# Reading an antibody interface on a DUF1499 protein

The target is a bacterial DUF1499 domain-containing protein: MTLFAGTRPDNLGVYSGRLAPCPNSPNCVSSYSQDAQHGIASLSYDSEPKTAIRLTPRSAIANLKQIIESMPRTNIVKEEENYLYAEFTSKIMGYVDDVEFYVDEEANAIQVRSASRLGESDLGVNRERVETIREKLNELKTNT

The starting binder is an antibody Fv: VH: QVQLQESGPGLVKPSQTLSLTCSFSGFSLSTSLTASGWIRQPSGKGLEWLAYILDDNTKAYNPSLKSRLTISKDTSKNQVSLKITSVTAADTAVYFCARIAEEDLGYWGQGTLVTVSS VL: DIQMTQSTSSLSASVGDRVTITCRASQRINDWLAWYQQKPGKAVKLLIYYEDDLASGVPSRFSGSGSGTDYTLTISSLQQEDFATYFCQQGYSETYTFGQGTKLEIK

Predicted complex (target, then binder):
């Protein structure tokens, strides 16, 4: 990994049906956070099937994986039926952001957390990333 | 316009501590997603990375020199400093300060010669 | 540490020539490769970063290419001001390392 990659956090994953909270630093967004600094809307798990066939966690994760693999400097670290974890690396300094997705069937939504390992402000990069993925996910669903 | 200016002692005796300061203009050290640091070049030889310090005060050192290096910053003076302890003739070099940022490309100072001589 | 090797230490060329300088890493560095220009008595100038991206203000006659362990700096039409020493540098590992340099002499 690059000089500024930092250390992979030890709180990644799903615990008690939730992703980890954001730390106090401003370089994290989470769909579980309620404050304006860290909060972000969950991703859509929707698209009503024509025949009432429901989307599965596996198919939602596969869509996310396809989108992430089309984006630059990404590495899928962990893939499970209802959970996806990827690393994103910045182009010049090589900062690494950890991005997690959890398919929450009770909420009928994909919960998301995107956080930088180092630095203070991320200049909105984690929020922009999630919004870009949201747009690509919506485009993929409408074209399917 | 980003400018970097090294300041150093010119001459240091063996076994002493070498102290260097880099002054920045056109750029604040509190700017996010930035690293500032030091590279040196012994006469007629290649470049050697020494240390960087990030906006969040995270530090990185060349492992082969880590025990002798200390990097620090003073945001109020817009300066980055490097100390090298227990210097020898092998530490004679031109010392460059440098800055890299995610949205700005790397900038280097013009360098300052430091000679270690008894 | 990742060793960076520039197999040619000195290269002579004429104004207008196409010049190629090579750099090899001791392991794969995933395009985390930069090129620098150093003129005698002058500050080091970044030319190329992330393998092929041109730094601001660098003339378009400079270009980077390569992947894995083998990387190349090309000057498409050599100018008088391009007389300098050129260094590659890897930014992949926790320790930045530089090639030993290729001195470009104009004949």
């Amino acid at each position: 990994m690059t000089l500024f990659a930092g250390t992979r956090p030890d709180n990644l994953g799903v615990y008690s049906g939730r992703l980890a909270p954001c730390p106090n630093s401003p370089n994290c967004v989470s769909s579980y956070s309620q404050d304006a600094q860290h909060g972000i809307a969950s991703l859509s798990y929707d698209s009503e099937p024509k025949t009432a066939i429901r989307l599965t966690p596996r198919s939602a994760i596969a869509n996310l994986k396809q989108i992430i693999e089309s984006m630059p400097r990404t590495n899928i670290v962990k893939e499970e039926e209802n959970y996806l974890y990827a690393e994103f690396t910045s182009k010049i300094m090589g900062y690494v952001d950890d991005v997690e997705f959890y398919v929450d069937e009770e909420a009928n939504a994909i919960q998301v957390r995107s956080a930088s390992r180092l630095g203070e402000s991320d200049l909105g990069v984690n929020r922009e990333r999630v919004e870009t993925i949201r747009e690509k996910l919506n485009e993929l669903k409408t074209n399917t | 316009q980003v400018q970097l200016q090294e300041s150093g002692p010119g001459l240091v005796k063996p076994s002493q501590t070498l102290s260097l300061t880099c002054s920045f203009s056109g750029f604040s050290l509190s700017t996010s997603l930035t690293a500032s640091g030091w590279i040196r070049q012994p006469s007629g030889k290649g470049l050697e990375w020494l240390a960087y310090i990030l906006d969040d005060n995270t530090k990185a050192y060349n492992p082969s020199l880590k025990s002798r290096l200390t990097i620090s910053k003073d945001t109020s003076k817009n300066q980055v400093s490097l100390k090298i302890t227990s210097v020898t003739a092998a530490d004679t070099a031109v010392y460059f300060c440098a800055r890299i940022a995610e949205e700005d490309l790397g900038y280097w100072g013009q360098g300052t010669l430091v000679t270690v001589s008894s | 540490d990742i060793q960076m090797t520039q197999s040619t230490s000195s290269l002579s060329a004429s104004v207008g020539d196409r010049v190629t300088i090579t750099c090899r890493a001791s392991q794969r560095i995933n395009d985390w490769l930069a090129w620098y220009q150093q003129k005698p008595g002058k500050a080091v100038k970044l030319l190329i970063y992330y393998e092929d991206d041109l730094a601001s203000g660098v003339p378009s006659r400079f270009s980077g290419s390569g992947s894995g362990t083998d990387y190349t700096l090309t000057i498409s039409s050599l100018q008088q001001e391009d007389f300098a020493t050129y260094f590659c540098q890897q930014g992949y590992s926790e320790t930045y390392t530089f090639g030993q340099g290729t001195k470009l002499e104009i004949k």

The site combines the target's N-terminal tail (Met1 to Phe4), a stretch of strand and loop from Thr89 to Asp97, and the segment from Ser116 to Val125, which is mostly loop. Binder residues carry H: for the heavy chain or L: for the light chain, while target residues have no prefix. Numbering runs sequentially along each chain rather than following an antibody scheme.

Every structure and every shift in binding here comes from computation, not from experiment. Each candidate is built on and compared with the best design so far, called the reference.

## The heavy-chain loops around Tyr95

Q: In CDR-H1, H:Ser32 rests against Ser121 and Leu123, and H:Leu33 against Tyr95, Asp122 and Leu123. What do H:Ser32Ala and H:Leu33Arg do together?

A: Predicted affinity increases, and this candidate becomes the reference. Both positions keep their neighbours, while the arginine adds a salt bridge to Asp97 and a hydrogen bond to Ser116. H:Glu102 loses its packing against Met93. A long side chain that reaches polar partners plausibly helps, though the two changes are not separated.

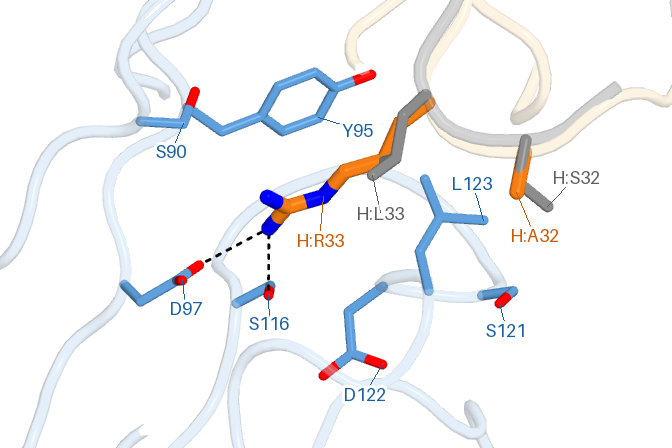
H:Leu33Arg and H:Ser32Ala near Tyr95, Asp97, Ser116 and Leu123, with old side chains gray, new ones orange and target residues blue. These views use one predicted model apiece and draw its polar contacts as dashes; some don't hold up in repeat predictions, and the text doesn't count them.

Q: H:Arg33 now lies along Tyr95, Asp122 and Leu123 and bonds to Asp97 and Ser116. What happens with H:Arg33Gly?

A: Predicted affinity decreases sharply, and the model cannot place the binder reliably. Glycine has no side chain to supply either packing or polar bonds, so this single change suggests that the position anchors the interface.

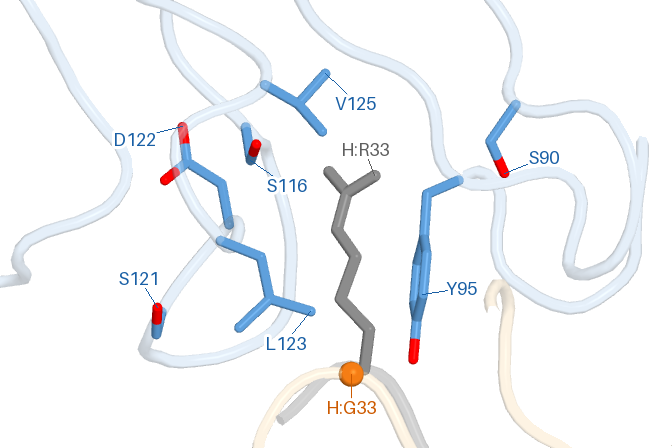
H:Arg33Gly beside Tyr95, Ser116, Asp122 and Leu123.

Q: H:Leu54 in CDR-H2 nestles among Phe4, Tyr95 and Leu118. H:Glu102 in CDR-H3 hydrogen-bonds to Ser90 and the backbone of Lys91, Ile92 and Met93. How does H:Leu54Trp with H:Glu102Leu fare?

A: By the model, the candidate is much less likely to bind, and no dependable pose emerges. Tryptophan may crowd the leucine's niche, and leucine cannot make glutamate's hydrogen bonds. Either could be responsible.

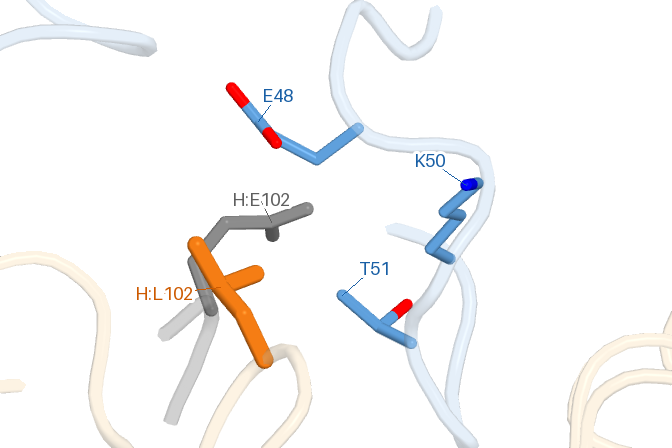
H:Glu102Leu with Glu48, Lys50 and Thr51, the earlier binder overlaid on this candidate's pose.

## The target's tail and the loop at Glu120

Q: In CDR-L3, L:Gly91 only grazes Thr2 and Leu3, while L:Tyr96 leans on Leu3. What follows from L:Gly91Glu and L:Tyr96Leu?

A: Predicted affinity is about the same, so the reference stays. The glutamate merely skims Thr2, Leu3 and Ile92. The leucine still meets Leu3, although H:Ala60 no longer does. An aliphatic side chain seems able to stand in for the ring here.

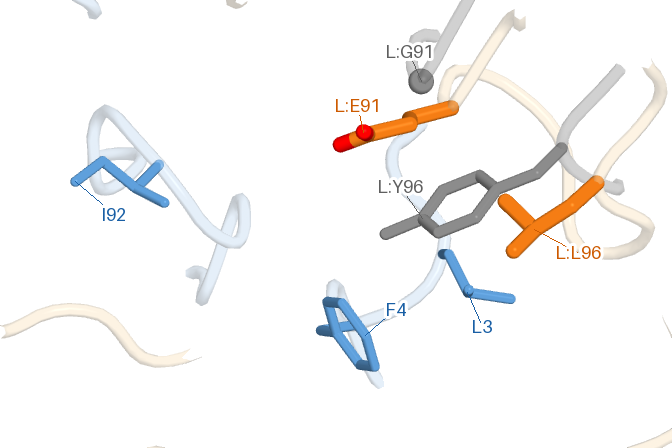
L:Gly91Glu and L:Tyr96Leu near Leu3, Phe4 and Ile92.

Q: H:Asp55 in CDR-H2 has only glancing contact with Tyr95, Gly119 and Glu120. What does H:Asp55Tyr do?

A: It causes a large decrease in predicted affinity and leaves the pose uncertain. The aspartate's faint contacts do not explain this. Perhaps there is no room for a ring, or the aspartate helps shape its own loop.

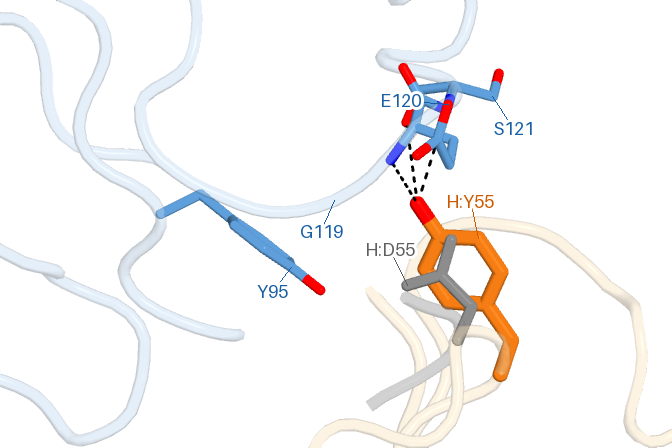
H:Asp55Tyr beside Tyr95, Gly119, Glu120 and Ser121.

Q: What if H:Asp55Glu, at that same fringe position, accompanies H:Arg33Ser, which replaces the partner of Asp97 and Ser116?

A: The model rates this pair far less likely to bind. H:Glu55 gains a hydrogen bond to the Glu120 backbone and H:Glu102 packs against Met93 again, but H:Ser33 only brushes Met93, Tyr95 and Ser121. Given the glycine result, the short side chain at H:33 is the likelier cause.

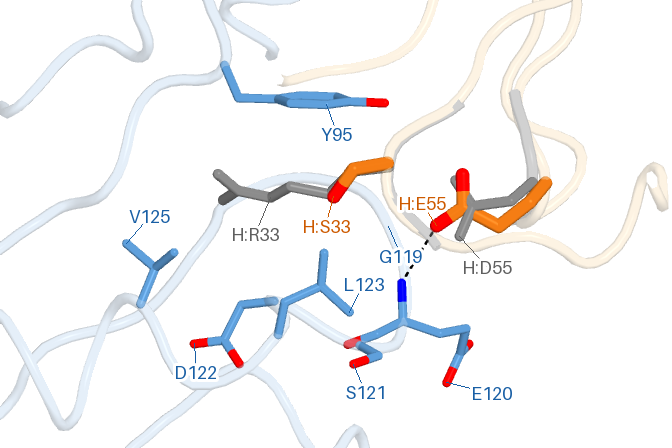
H:Arg33Ser and H:Asp55Glu with Tyr95 and the loop from Gly119 to Leu123.

## Both sides of the central stretch

Q: H:Glu102 holds Ser90 and the backbone that follows it, while L:Trp32 in CDR-L1 covers Thr2, Thr89, Lys91 and Gly94. What comes of H:Glu102Phe plus L:Trp32Ser?

A: Predicted affinity falls steeply. The phenylalanine lies against Leu123 and Val125 instead, and the serine finds no stable partner. Contacts from H:Leu54 to Tyr95 and from H:Ile100 to Ile92 also disappear. Losing hold of the Lys91 region probably explains the result, but each change's share is unknown.

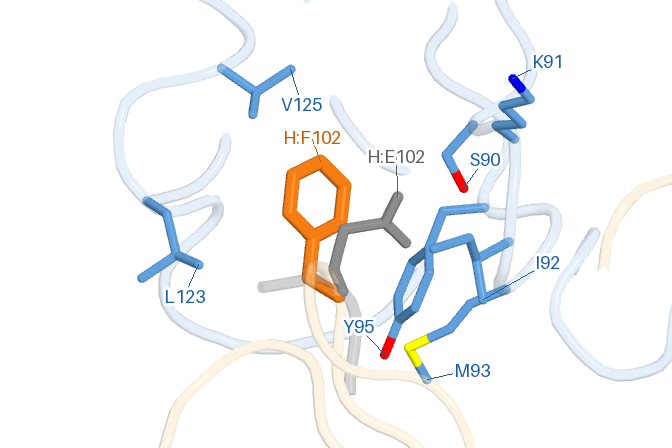
H:Glu102Phe with Ser90 to Met93, Leu123 and Val125.

Q: H:Asp56 in CDR-H2 sits against Gly119 and hydrogen-bonds to its backbone, while H:Arg33 pairs with Asp97. How do H:Arg33Met and H:Asp56Thr perform?

A: Binding becomes much less likely by the model, which settles on no trustworthy arrangement. Methionine cannot form the salt bridge, and branched threonine may fit poorly against Gly119. This candidate alone cannot distinguish those explanations.

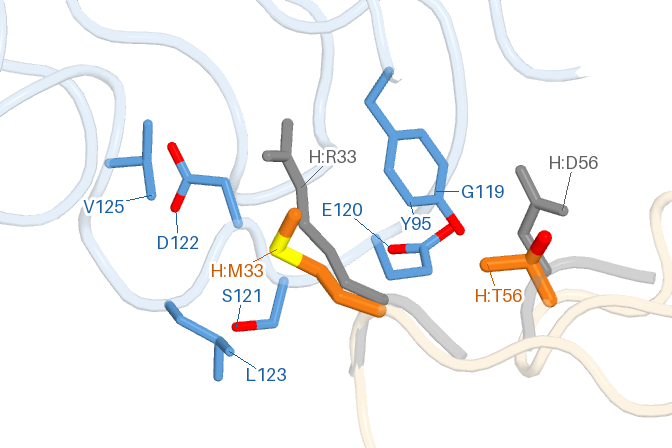
H:Arg33Met and H:Asp56Thr near Tyr95, Gly119, Glu120 and Leu123.

## CDR-L3 and CDR-H1

Q: In the reference, L:Tyr92 makes a backbone-to-backbone hydrogen bond with Met1. What is the effect of L:Tyr92Phe?

A: Predicted affinity holds roughly steady, and the change is not kept. The backbone bond survives, though H:Leu54 loses touch with Tyr95. The tyrosine hydroxyl appears dispensable, as suits a contact made through the main chain.

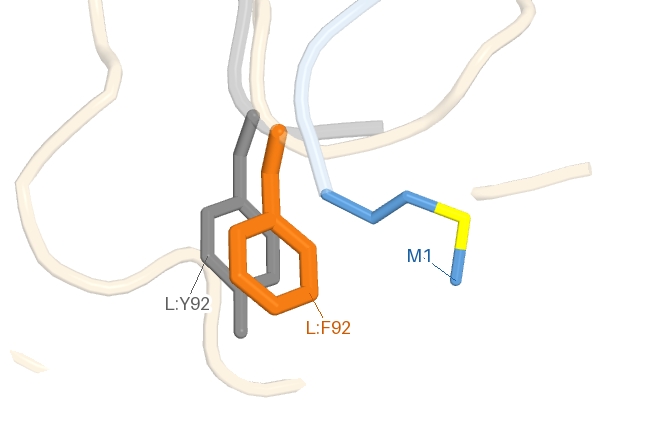
L:Tyr92Phe next to Met1.

Q: What about L:Tyr92Asn at that Met1 contact, combined with H:Arg33Met opposite Tyr95 and Asp97?

A: The candidate is about as likely to bind as the reference, by the model, so the reference stands. Methionine keeps the packing against Tyr95, Asp122 and Leu123 without arginine's polar bonds. L:Asn92 and L:Ser93 both hydrogen-bond to the Met1 backbone, and H:Glu102 settles against Ser90 and Met93.

Either a long, flexible side chain supplies much of what H:33 needs, or these gains offset the missing salt bridge. The result also casts suspicion on H:Asp56Thr in the earlier methionine candidate.

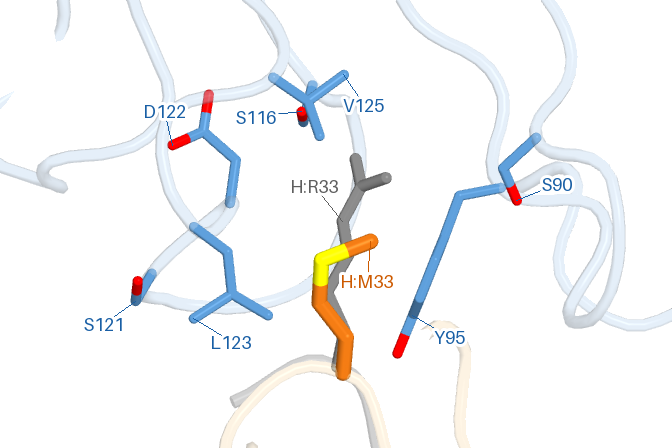
H:Arg33Met beside Tyr95, Ser116, Asp122 and Leu123.

Q: H:Ala32 touches Ser121 and Leu123, and L:Tyr92 bonds to Met1. Where do H:Ala32His and L:Tyr92Leu lead?

A: Predicted affinity decreases. Histidine retains Ser121 but loses Leu123, and the leucine is left skimming the tail without the backbone bond. Elsewhere, H:Ile100 parts from Ile92 while H:Glu102 gains packing against Met93. Looser contact at either changed position could account for the decline.

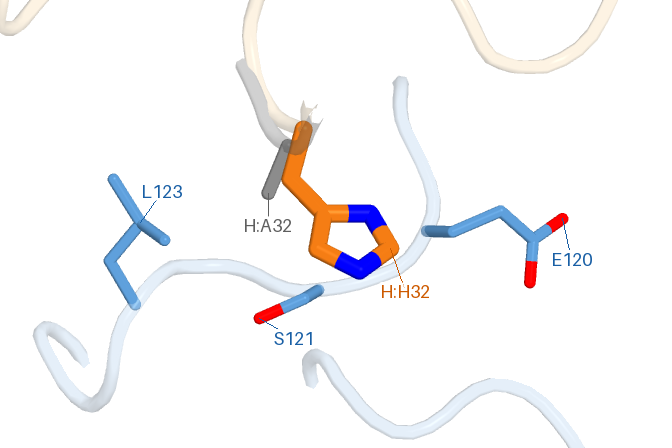
H:Ala32His near Glu120, Ser121 and Leu123.

Q: H:Arg33 reaches Asp97 and Ser116, and L:Tyr96 rests on Leu3. What results from H:Arg33Leu with L:Tyr96Ala?

A: This candidate is less likely to bind, according to the model. Leucine preserves the packing at H:33 but not the polar bonds. Alanine hardly reaches Met1 or Leu3, and the contacts from H:Ala60 to Leu3 and H:Ile100 to Ile92 go too. Thinner cover for Leu3 and the loss of arginine's reach may both contribute.

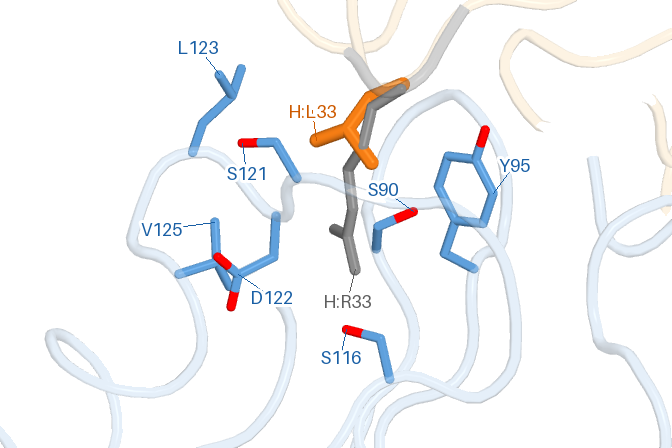
H:Arg33Leu with Tyr95, Ser116, Asp122 and Leu123.

## Around Leu3, Phe4 and Leu123

Q: H:Glu103 in CDR-H3 lies against Leu123, and L:Ser93 in CDR-L3 lightly brushes Met1, Thr2 and Leu3. What do H:Glu103Tyr and L:Ser93Gly bring?

A: An increase in predicted affinity makes this the new reference. Tyrosine keeps the Leu123 contact, and glycine forms a backbone-to-backbone hydrogen bond with Leu3. H:Asp55 also gains a bond to the Glu120 backbone, while H:Arg33 loses contact with Leu123.

A ring probably suits the hydrophobic leucine better than a carboxylate does, and glycine may let CDR-L3 align with the tail. Neither change is tested alone.

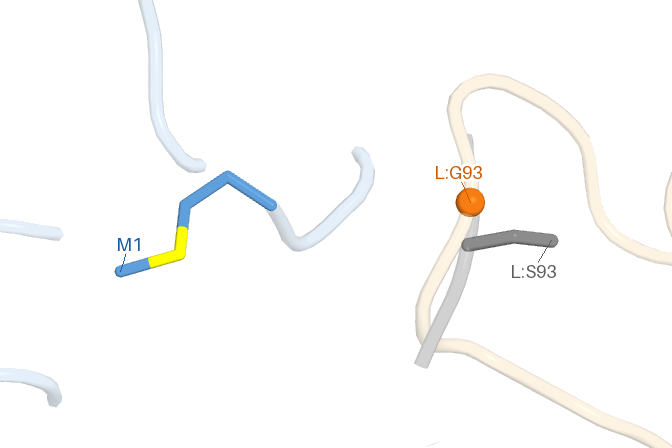
L:Ser93Gly shown with Met1.

Q: H:Ala60 in CDR-H2 touches Leu3. How does H:Ala60Leu compare?

A: The model finds it more likely to bind, and the change joins the reference. Leucine reaches both Leu3 and Phe4. H:Tyr52 now also meets Leu3 and H:Ile100 meets Phe4, although H:Thr58 eases away from Leu118. The larger side chain appears to complete a hydrophobic cradle for the tail.

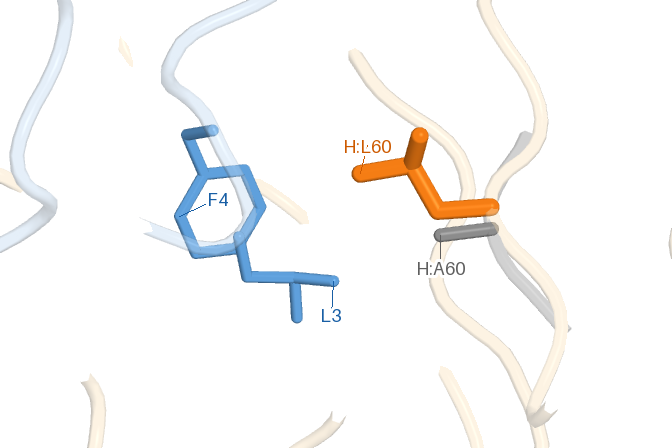
H:Ala60Leu beside Leu3 and Phe4.

## The surface from Leu118 to Tyr95

Q: H:Asp56 lies against Gly119 and Glu120 and bonds to the Gly119 backbone, while H:Thr58 just grazes Leu118. What happens with H:Asp56Asn and H:Thr58Ile?

A: Predicted affinity goes down. Asparagine reproduces the aspartate's contacts and isoleucine still only grazes Leu118, so the direct contacts offer no explanation. Neighbouring H:Asp55 loses its bond to Glu120, which may signal a small shift in the loop.

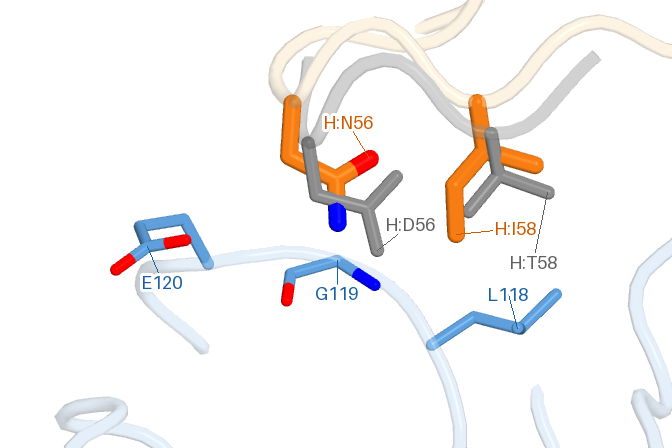
H:Asp56Asn and H:Thr58Ile near Leu118, Gly119 and Glu120.

Q: H:Leu54 sits among Phe4, Tyr95 and Leu118, and L:Gly91 makes slight contact with Thr2 and Leu3. How do H:Leu54Tyr and L:Gly91His fare?

A: The pair is far less likely to bind by the model, and its placement is unresolved. Both candidates with an aromatic residue at H:54 end this way, which suggests crowding. Each carries a second change, however, and histidine might itself be too bulky beside the tail.

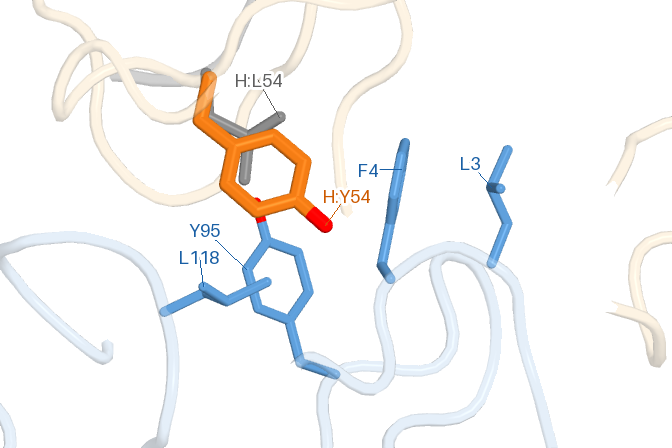
H:Leu54Tyr among Leu3, Phe4, Tyr95 and Leu118.

Q: In the current reference, H:Arg33 engages Tyr95, Asp97 and Ser116, and the L:Tyr92 backbone bonds to that of Thr2. What do H:Arg33Val and L:Tyr92Leu do?

A: They decrease predicted affinity. Valine keeps only Tyr95, the leucine rests on Met1 without the backbone bond, and H:Leu54 loses Tyr95. The missing polar bonds on either chain are a plausible cause.

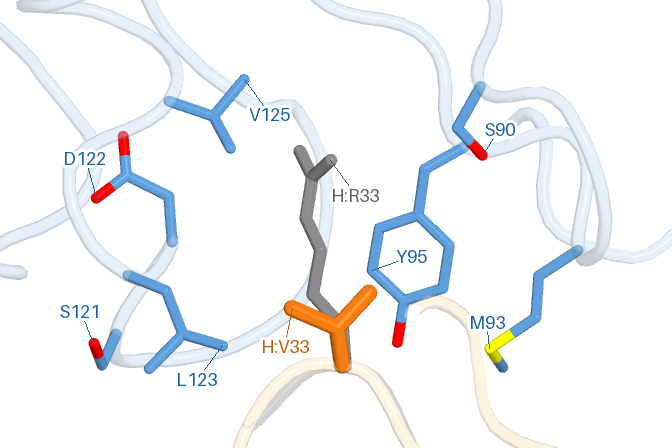
H:Arg33Val near Met93, Tyr95, Asp122 and Leu123.

## The whole interface

The best design overall carries H:Ser32Ala, H:Leu33Arg, H:Ala60Leu, H:Glu103Tyr and L:Ser93Gly. Its predicted affinity is far higher than that of the starting binder, and its interface is modelled with confidence.

Its sequence is: VH: QVQLQESGPGLVKPSQTLSLTCSFSGFSLSTARTASGWIRQPSGKGLEWLAYILDDNTKLYNPSLKSRLTISKDTSKNQVSLKITSVTAADTAVYFCARIAEYDLGYWGQGTLVTVSS VL: DIQMTQSTSSLSASVGDRVTITCRASQRINDWLAWYQQKPGKAVKLLIYYEDDLASGVPSRFSGSGSGTDYTLTISSLQQEDFATYFCQQGYGETYTFGQGTKLEIK

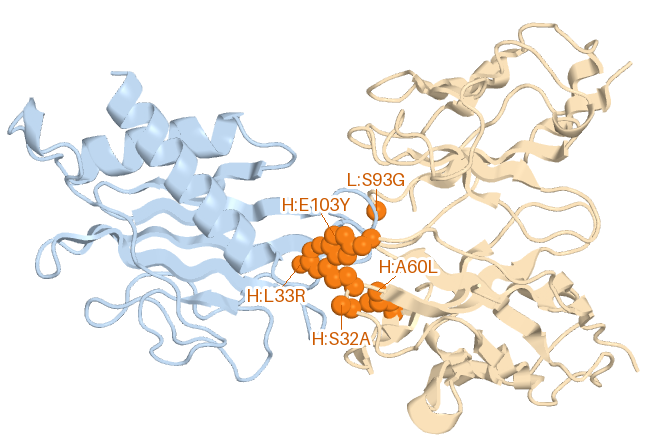
The final complex, with the target pale blue, the binder pale orange and side chains that differ from the start as orange spheres.

At the centre of the site, the predictions favor a long side chain at H:33 lying against Tyr95. Arginine also reaches Asp97 and Ser116, though methionine keeps pace in one pairing. They also favor keeping H:Glu102 bonded to the stretch from Ser90 to Met93, with L:Trp32 alongside, although that evidence comes from paired changes.

At the tail, they favor hydrophobic cover for Leu3 and Phe4, most clearly leucine at H:60, along with leucine at H:54 and tyrosine or leucine at L:96. Backbone bonding from CDR-L3 seems useful too, and glycine at L:93 is favored jointly with tyrosine at H:103 against Leu123. Beside Gly119 and Glu120, the best design retains aspartate at H:55 and H:56.

The predictions argue most directly against glycine at H:33 and tyrosine at H:55. Paired changes also caution against other short residues at H:33, aromatics at H:54, hydrophobic residues at H:102, histidine at H:32, leucine at L:92 and alanine at L:96.